The target is a helix-turn-helix domain-containing protein from Clostridium.

Target sequence: MFRGECLSYLRKQNNMTQEDLAKKLDLKRATISNMEVDRISPPLKTLEMLAKTFNVSIYYFLDTEDKDKKNKFPFIIPKKFHDKDDCMEYLSNREGLKNLYLEKLTDEELIDFANEIQNYIEILSYKYKKD

Starting minibinder sequence: NEEEEEEEEEEEEEERREIIRRLRRILKTFKRIAYILEERARRASGSERRKLRRGVNFVQNLIQEVEDFIRELQ

The two are predicted to dock like this:
Amino acid sequence: MFRGECLSYLRKQNNMTQEDLAKKLDLKRATISNMEVDRISPPLKTLEMLAKTFNVSIYYFLDTEDKDKKNKFPFIIPKKFHDKDDCMEYLSNREGLKNLYLEKLTDEELIDFANEIQNYIEILSYKYKKD
Amino acid sequence: NEEEEEEEEEEEEEERREIIRRLRRILKTFKRIAYILEERARRASGSERRKLRRGVNFVQNLIQEVEDFIRELQ
């Protein structure tokens, strides 16, 4: 799920106005503004251009690691994983899971692990809401 | 309203029990993964064994966290 907050943060850190970014990507300023407030989600091509422009993984825009480190887990409920490569990309992009050596798991084992990690995160998010 | 408060308490307790059931299912999967990694670590040597042992240690820490959480809820 795209998070416009991450885009706004990166743009400001690079001293760019919305118009500056729009010109660089050959887009309208209004399109940048709408993405930053989550009114629209960029198509994959635009997401790839944003990632290249700021030299980050496209998963930076789908994760809160840089801006919301004070928040222990995101409230966004992730989709169920069905693909080993998606699982590895997800796990490698989360703090605390990066250097984990999982290459010896089968595809099924890795998918099960990633899905149960997501289930655990969902439960933790519920706990912190109650508290 | 005592009846409304009692009903809310029952709903909260059932929700807590459902959370515990979900945590136990997650725990079962984590324990299975830790067992698999440990088995493969025993067969491996050198840097491969060390990498697999690191994975085992990480999953064991997750297991401990889940077990602690279950204890908090009980």
């Amino acid at each position: 799920m795209f998070r416009g907050e991450c885009l706004s943060y990166l743009r400001k850190q690079n001293n760019m106005t919305q118009e500056d970014l729009a010109k660089k990507l050959d887009l309208k300023r209004a399109t940048i503004s709408n993405m930053e407030v989550d009114r629209i989600s960029p198509p994959l091509k635009t997401l790839e251009m944003l990632a290249k422009t700021f030299n980050v993984s496209i998963y930076y825009f789908l994760d809160t690691e840089d801006k919301d480190k004070k928040n222990k887990f995101p409230f966004i409920i992730p989709k169920k994983f069905h693909d080993k490569d998606d699982c590895m990309e997800y796990l490698s992009n989360r703090e605390g899971l990066k250097n984990l050596y999982l290459e010896k798991l089968t595809d099924e084992e890795l998918i099960d692990f990633a899905n149960e990690i997501q289930n655990y995160i969902e439960i933790l998010s519920y706990k912190y809401k109650k508290d | 309203n005592e009846e409304e408060e009692e009903e809310e308490e029952e709903e909260e307790e059932e929700e807590r029990r459902e959370i515990i059931r979900r945590l136990r299912r997650i725990l079962k999967t984590f324990k299975r993964i830790a067992y698999i990694l440990e088995e493969r670590a025993r067969r491996a040597s050198g840097s491969e064994r060390r990498k697999l042992r690191r994975g085992v240690n990480f999953v064991q820490n997750l297991i401990q966290e889940v077990e602690d959480f279950i204890r908090e809820l009980q």

All structures and binding outcomes described here are computed predictions, not measurements.

## Design 1

In silico, the binder mutations E12F/I26A/E65W should lower affinity for the target. They replace two glutamates with aromatic rings and trim an isoleucine in helix 1. Neither this design nor the starting one docks convincingly, so contacts cannot explain the drop. The starting sequence remains the baseline, the best design so far.

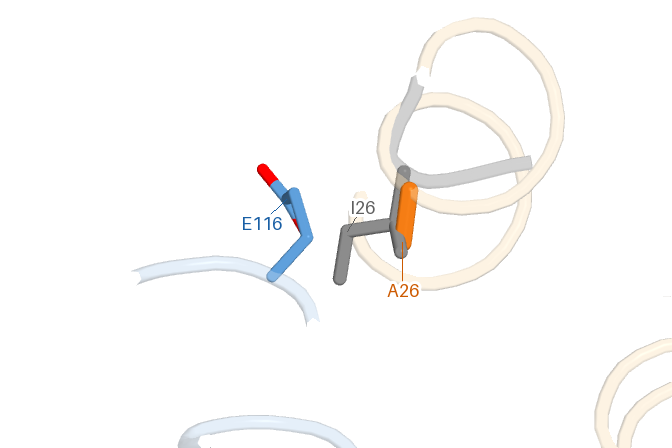
I26A near target E116, with the old binder laid onto the new pose, the old side chain gray, the new one orange and target residues blue. The close-ups each come from a single predicted structure, whose polar contacts are dashed; the text goes by what most predictions agree on, which may be fewer bonds.

## Design 2

I19T/R22H/I33T/G55S appears to improve predicted binding, and a well-defined complex emerges. In binder helix 1, H22 rests against target F73 and F75 and hydrogen-bonds to the F75 backbone, T19 grazes target F75 and I123, and T33 meets target F113. In helix 2, S55 hydrogen-bonds to the backbone of target Y101.

Histidine's ring plausibly suits its aromatic neighbours, and serine adds a hydroxyl that glycine lacks, but no mutation can be credited alone. All four enter the baseline.

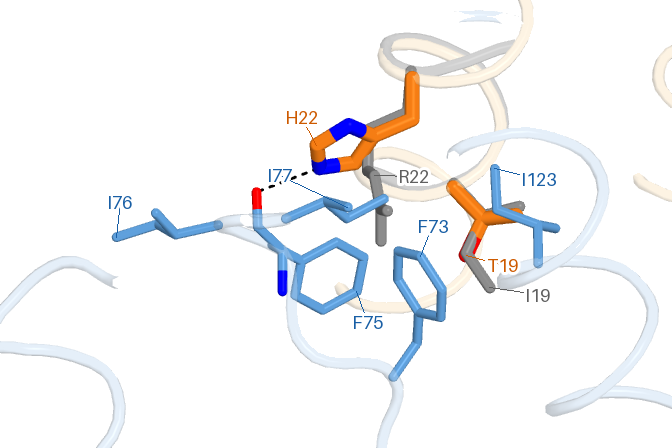
R22H and I19T with target F73, F75, I76, I77 and I123, the old binder laid onto the new pose.

## Design 3

Consider R25V/E48D/K51E/E65L, which is predicted to worsen binding sharply. In the baseline, binder E48 hydrogen-bonds to target Y101 and forms a salt bridge with target K104, while binder K51 lies against the same tyrosine. Binder E65 hydrogen-bonds to target Y120, and R25 only brushes target E116.

The variant has no reliable placement and is dropped. Shortening E48, reversing a nearby charge and removing E65's polar group could each contribute.

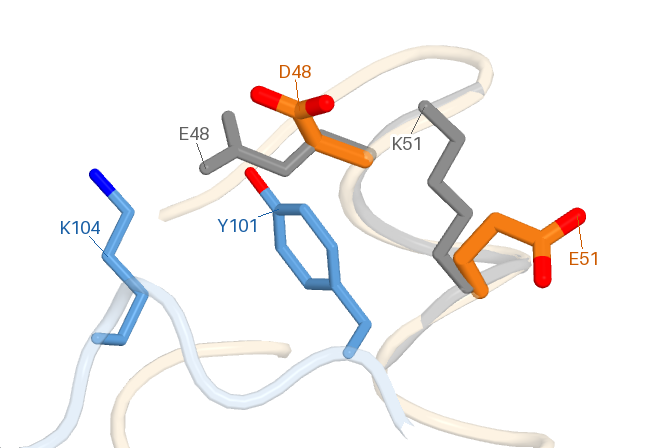
E48D and K51E with target Y101 and K104, the variant laid onto the baseline pose.

## Design 4

Seemingly, the T19F/V66F variant's predicted affinity is lower than the baseline's. Binder T19 sits at the fringe of target F75 and I123, and V66 presses against target Y120. With phenylalanine at both positions, docking becomes uncertain, perhaps because one or both rings lack room. The baseline stands.

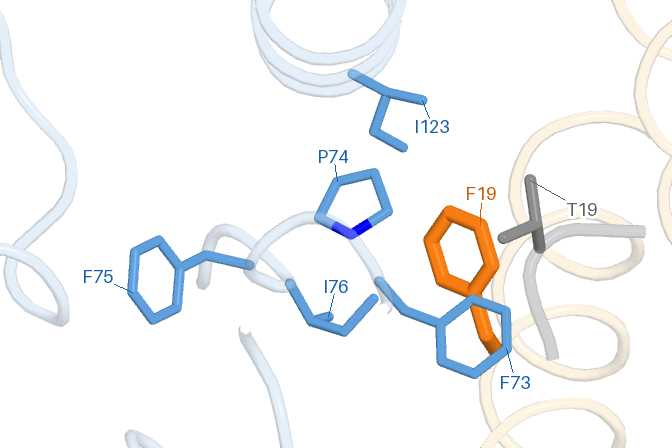
T19F with target F73, P74, F75, I76 and I123.

## Design 5

In silico, E48R/S55Y should lower affinity greatly. Arginine puts a positive charge where binder E48 pairs with target K104, and a bulky tyrosine replaces the serine that reaches the target Y101 backbone. Repulsion and crowding are both plausible, though the variant yields no dependable structure in which to check them. Neither mutation is kept.

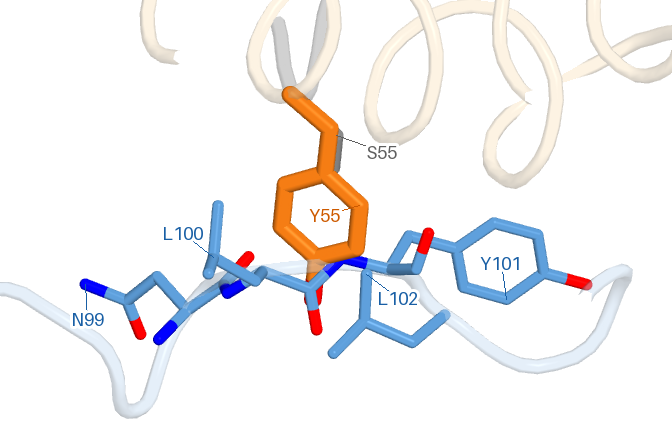
S55Y with target N99, L100, Y101 and L102, the variant laid onto the baseline pose.

## Design 6

E18A/E48R appears to impair predicted binding severely, leaving the binding mode unresolved. Alanine removes most of the side chain that binder E18 lays against target F75. E48R recurs without S55Y, which strengthens the suspicion that a positive charge fits poorly opposite target K104. The baseline is unchanged.

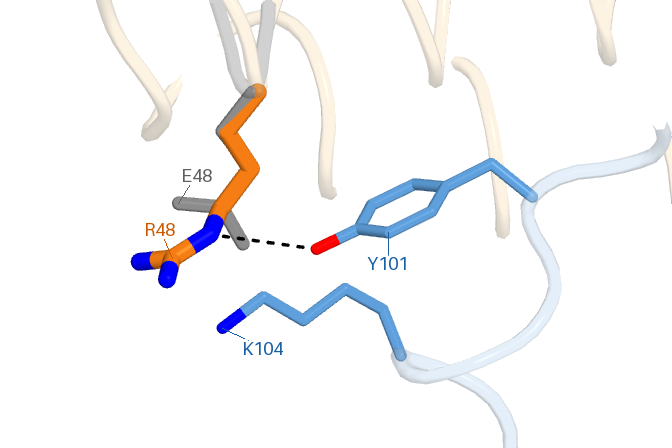
E48R with target Y101 and K104.

## Design 7

Consider F69Y, which tends to leave modelled binding about the same. In helix 2, binder F69 contacts target I123, L124 and K127; tyrosine keeps I123 and K127. Elsewhere, binder E15 gains contact with target F73 and F30 with target Y120, while binder E18 and H22 let go of target F75. These shifts may cancel out, and the baseline retains F69.

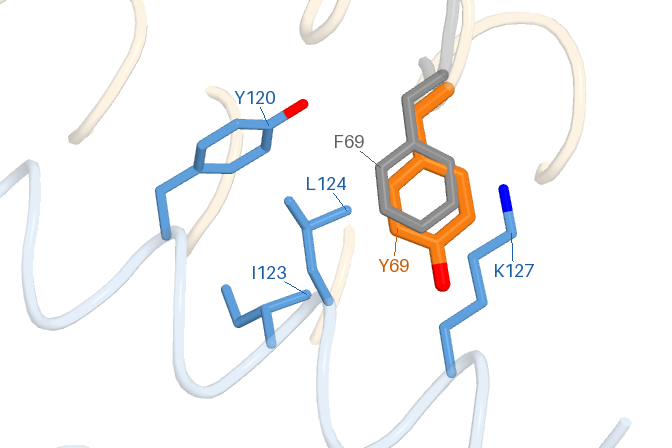
F69Y with target Y120, I123, L124 and K127.

## Design 8

Seemingly, the E8D/L23H/F30L/V66I variant's computed affinity is far below the baseline's. Binder E8 has no lasting target contact, but the others occupy a largely hydrophobic patch: L23 against target Y120 and I123, F30 against target F113, E116 and I117, and V66 against target Y120.

No clear complex survives, and the design is discarded. A polar histidine or the loss of F30's broad ring may disrupt this packing.

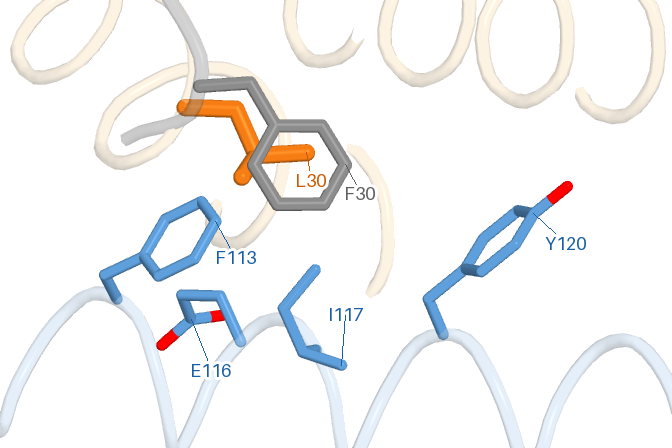
F30L with target F113, E116, I117 and Y120.

## Design 9

In silico, T29Y/T33Y should weaken affinity substantially. Both binder threonines lie against a target helix, T29 at D112 and E116 and T33 at F113. The variant cannot be placed with confidence, suggesting that the gap between the helices is too tight for at least one tyrosine. The threonines stay.

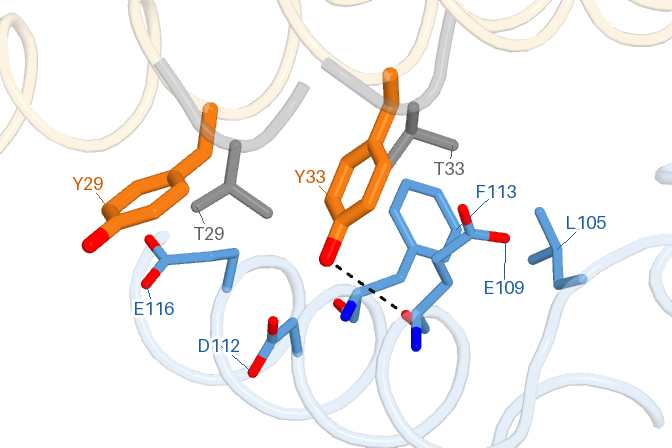
T33Y and T29Y with target L105, E109, D112, F113 and E116.

## Design 10

I36A appears to improve predicted binding. In helix 1, binder I36 leans on target L105 and E109, which alanine only skims, and binder L62 now reaches target F113. Removing bulk may let the helices settle more favorably, and alanine is also a good helix former. This gain belongs to a single mutation, which joins the baseline.

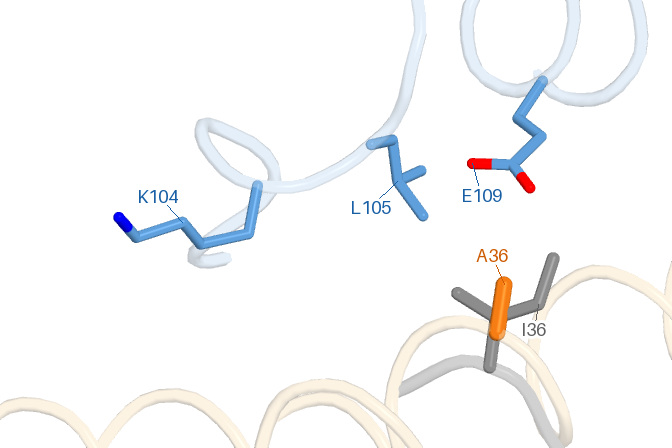
I36A with target K104, L105 and E109.

## Design 11

Consider E18Q/I26Y/E48K/E72K, which is expected to make binding much worse. Binder E48 and E72 form salt bridges with target K104 and K127, respectively, so lysines there would face like charges. Tyrosine may also crowd the site where binder I26 meets target E116, N119 and Y120, while E18Q neutralizes a residue beside target F75. With no trustworthy structure, these causes remain inferences. The baseline holds.

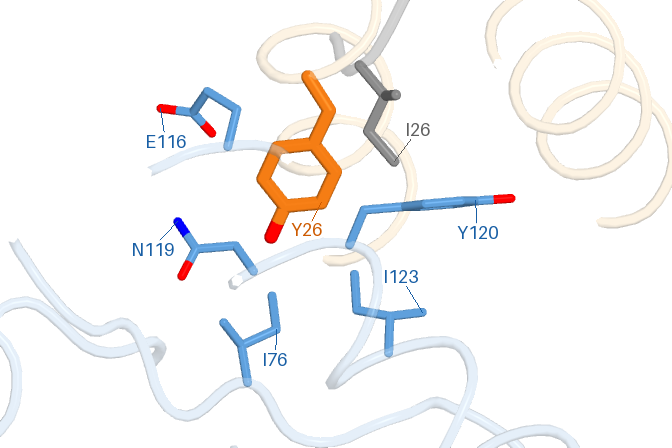
I26Y with target I76, E116, N119, Y120 and I123.

## Design 12

Seemingly, the R25Q/F58V/I63A variant's predicted affinity is higher than the baseline's. Binder F58 spans target loop residues G96, L97 and L100, whereas valine touches only L100. Binder Q25 gives up arginine's salt bridge to target E116, and position 63 stays off the interface. Binder H22 gains target I77, while E72 loses its bridge to target K127.

The contacts, mostly losses, do not readily explain the improvement. All three mutations are carried forward.

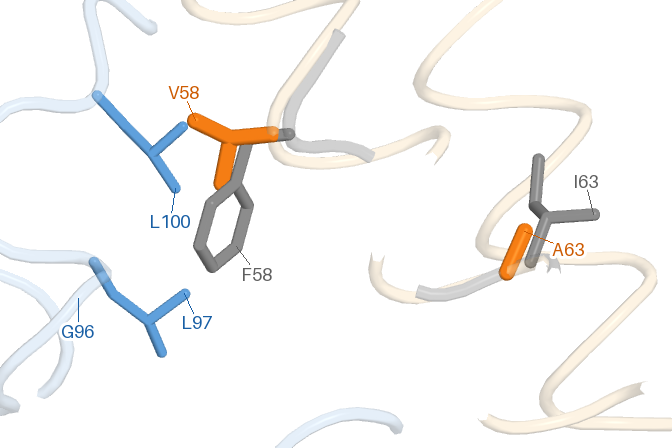
F58V and I63A with target G96, L97 and L100.

## Design 13

In silico, E11D/E48K/L62S/F69Y should lower affinity steeply. The variant loses its defined placement and is set aside. Likely causes are another charge reversal opposite target K104 and a small polar serine where binder L62 covers target F113. Binder E11 scarcely reaches target K72, and F69Y alone is roughly neutral in design 7, so those mutations are weaker suspects.

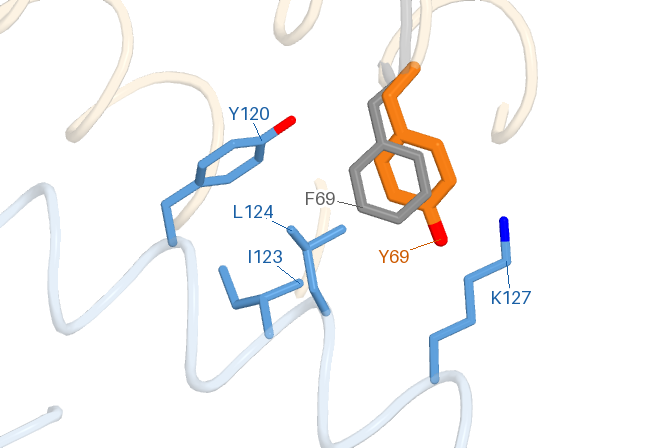
F69Y with target Y120, I123, L124 and K127, the variant laid onto the baseline pose.

## Design 14

E15F/E18Y/S55M/E65F appears to impair modelled binding greatly. Phenylalanine cannot reproduce binder E15's hydrogen bond to target Y126 or its salt bridge with target K130, and methionine lacks the hydroxyl that S55 offers the target Y101 backbone. Rings also replace binder E18, beside target F75, and E65, here just touching target Y120. Lost polar contacts or added bulk may explain why no convincing complex forms. None of these mutations is kept.

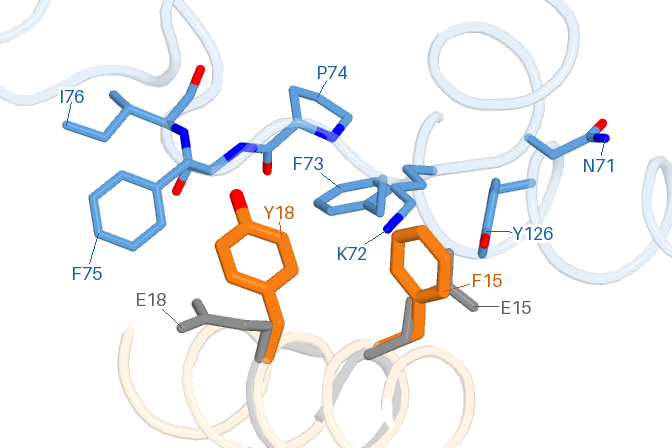
E15F and E18Y with target N71 through I76 and Y126, the variant laid onto the baseline pose.

## Design 15

Consider L23A/E72D, which tends to leave predicted binding about where it is. Binder A23 loses leucine's contact with target Y120 and only grazes I123, while binder D72 forms a salt bridge with target K127 that E72 currently lacks.

Binder R16 and T19 pick up target F73, and I26 reaches target I123, but hydrogen bonds to target Y126 and F75 disappear, as does binder E18's packing. The exchange seems even, and the baseline stays.

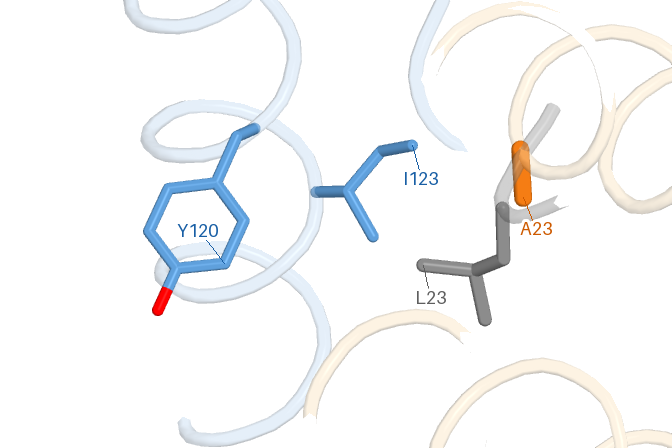
L23A with target Y120 and I123.

## Design 16

Seemingly, the E39R/F69Y variant's computed affinity exceeds the baseline's. Binder position 39 makes no persistent target contact before or after. Binder Y69 keeps target K127 and trades L124 for I123. Binder E72 regains its bridge to target K127 and T19 meets target F73, while E15 releases target Y126 and L52 releases target K104.

Since F69Y alone is about neutral on an earlier baseline, the gain may reflect E39R's charge or the changed surroundings. Both mutations are adopted.

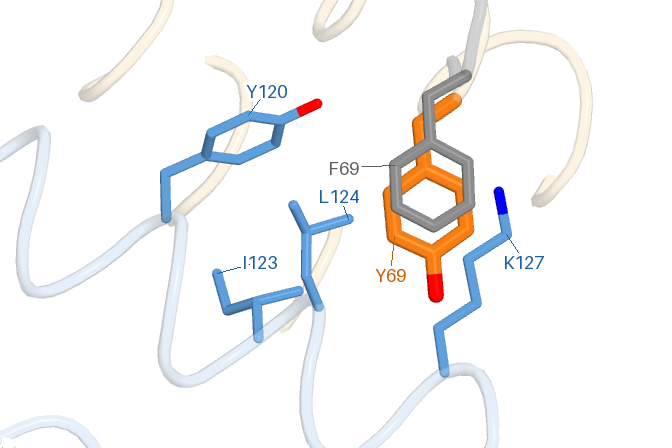
F69Y beside target Y120, I123, L124 and K127.

## Design 17

In silico, L37M/R40A/S47E/E67Q should raise affinity. Binder M37 keeps leucine's contact with target L105 but not L102. Binder A40 still touches target K104, without arginine's hydrogen bond to that backbone or its salt bridge to target E109. Binder positions 47 and 67 make no steady contact.

Binder T33 now reaches target L105 and L52 returns to target K104, so losing the long arginine may allow a closer fit to this loop. All four mutations enter the baseline, their separate effects unknown.

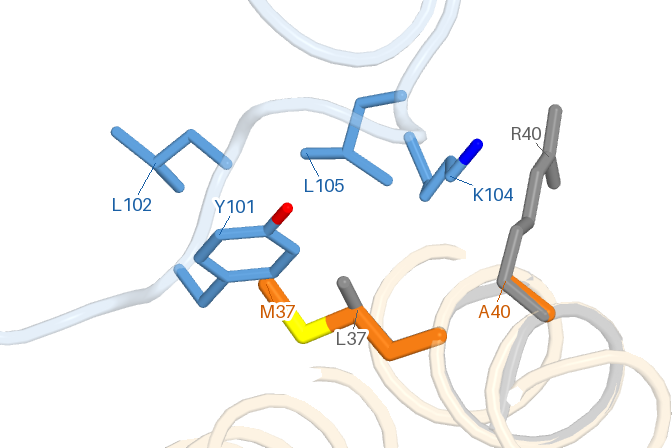
L37M and R40A with target Y101, L102, K104 and L105, the old binder laid onto the new pose.

## Design 18

E14Q/Q25P/L52R/Y69L appears to impair predicted binding. Binder R52 keeps target Y101 but swaps packing against target K104 for a salt bridge with E103. Binder E48 ends up near that same negative residue and loses its hydrogen bond to target Y101, while binder T33 and M37 leave target L105.

Binder L69 still contacts target K127, Q14 brushes target F75, and P25 stays at the edge of target E116. Proline may distort helix 1, adding to the disturbance at the loop. The baseline is retained.

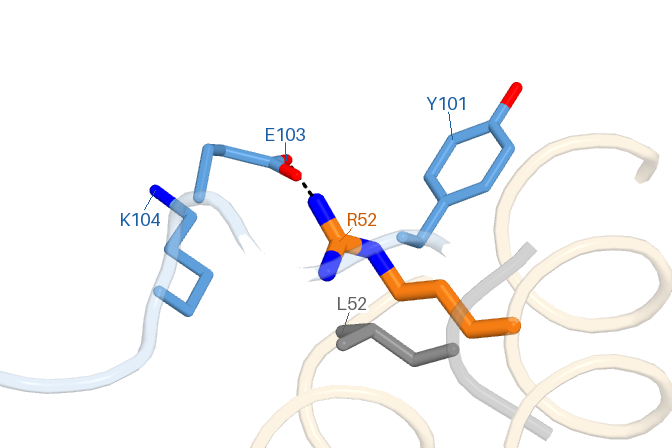
L52R with target Y101, E103 and K104.

## What the predictions favor

The best overall is design 17, with a confidently modelled interface and far better predicted binding than the start. It carries I19T/R22H/R25Q/I33T/I36A/L37M/E39R/R40A/S47E/G55S/F58V/I63A/E67Q/F69Y.

Final sequence: NEEEEEEEEEEEEEERRETIRHLRQILKTFKRTAYAMERAARRASGEERRKLRRSVNVVQNLAQEVQDYIRELQ

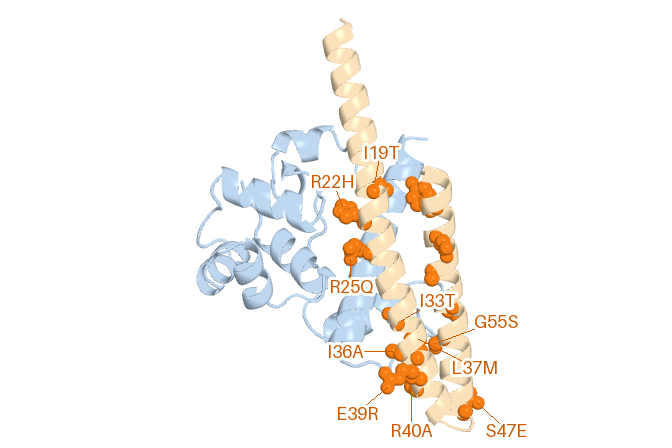
The whole final complex, with the target pale blue, the binder pale orange and side chains that differ from the start as orange spheres.

The predictions favor a hydrophobic binder face along the target helix bearing F113, I117, Y120 and I123. Binder L23, I26, F30, V59 and V66 supply it, flanked by compact T29 and T33 and by E65's hydrogen bond to target Y120. Binder E15, E18, T19 and H22 cover the target loop from F73 to I77.

At the target loop from L100 to L105, the favored arrangement is glutamate at binder position 48, a small hydrogen-bonding residue at 55, and packing from M37, K51, L52 and V58. Acidic residues at binder positions 15 and 72 complement target K130 and K127. Smaller side chains do well at binder position 36 and, alongside other mutations, at 40 and 58.

The predictions argue against replacing binder E48: every design that does so fares far worse, although none changes it alone. They also caution against large rings at binder positions 19, 26, 29, 33 and 66, bulk at 55, polar residues at 23 and 62, and proline within a helix, with each warning resting on combined mutations.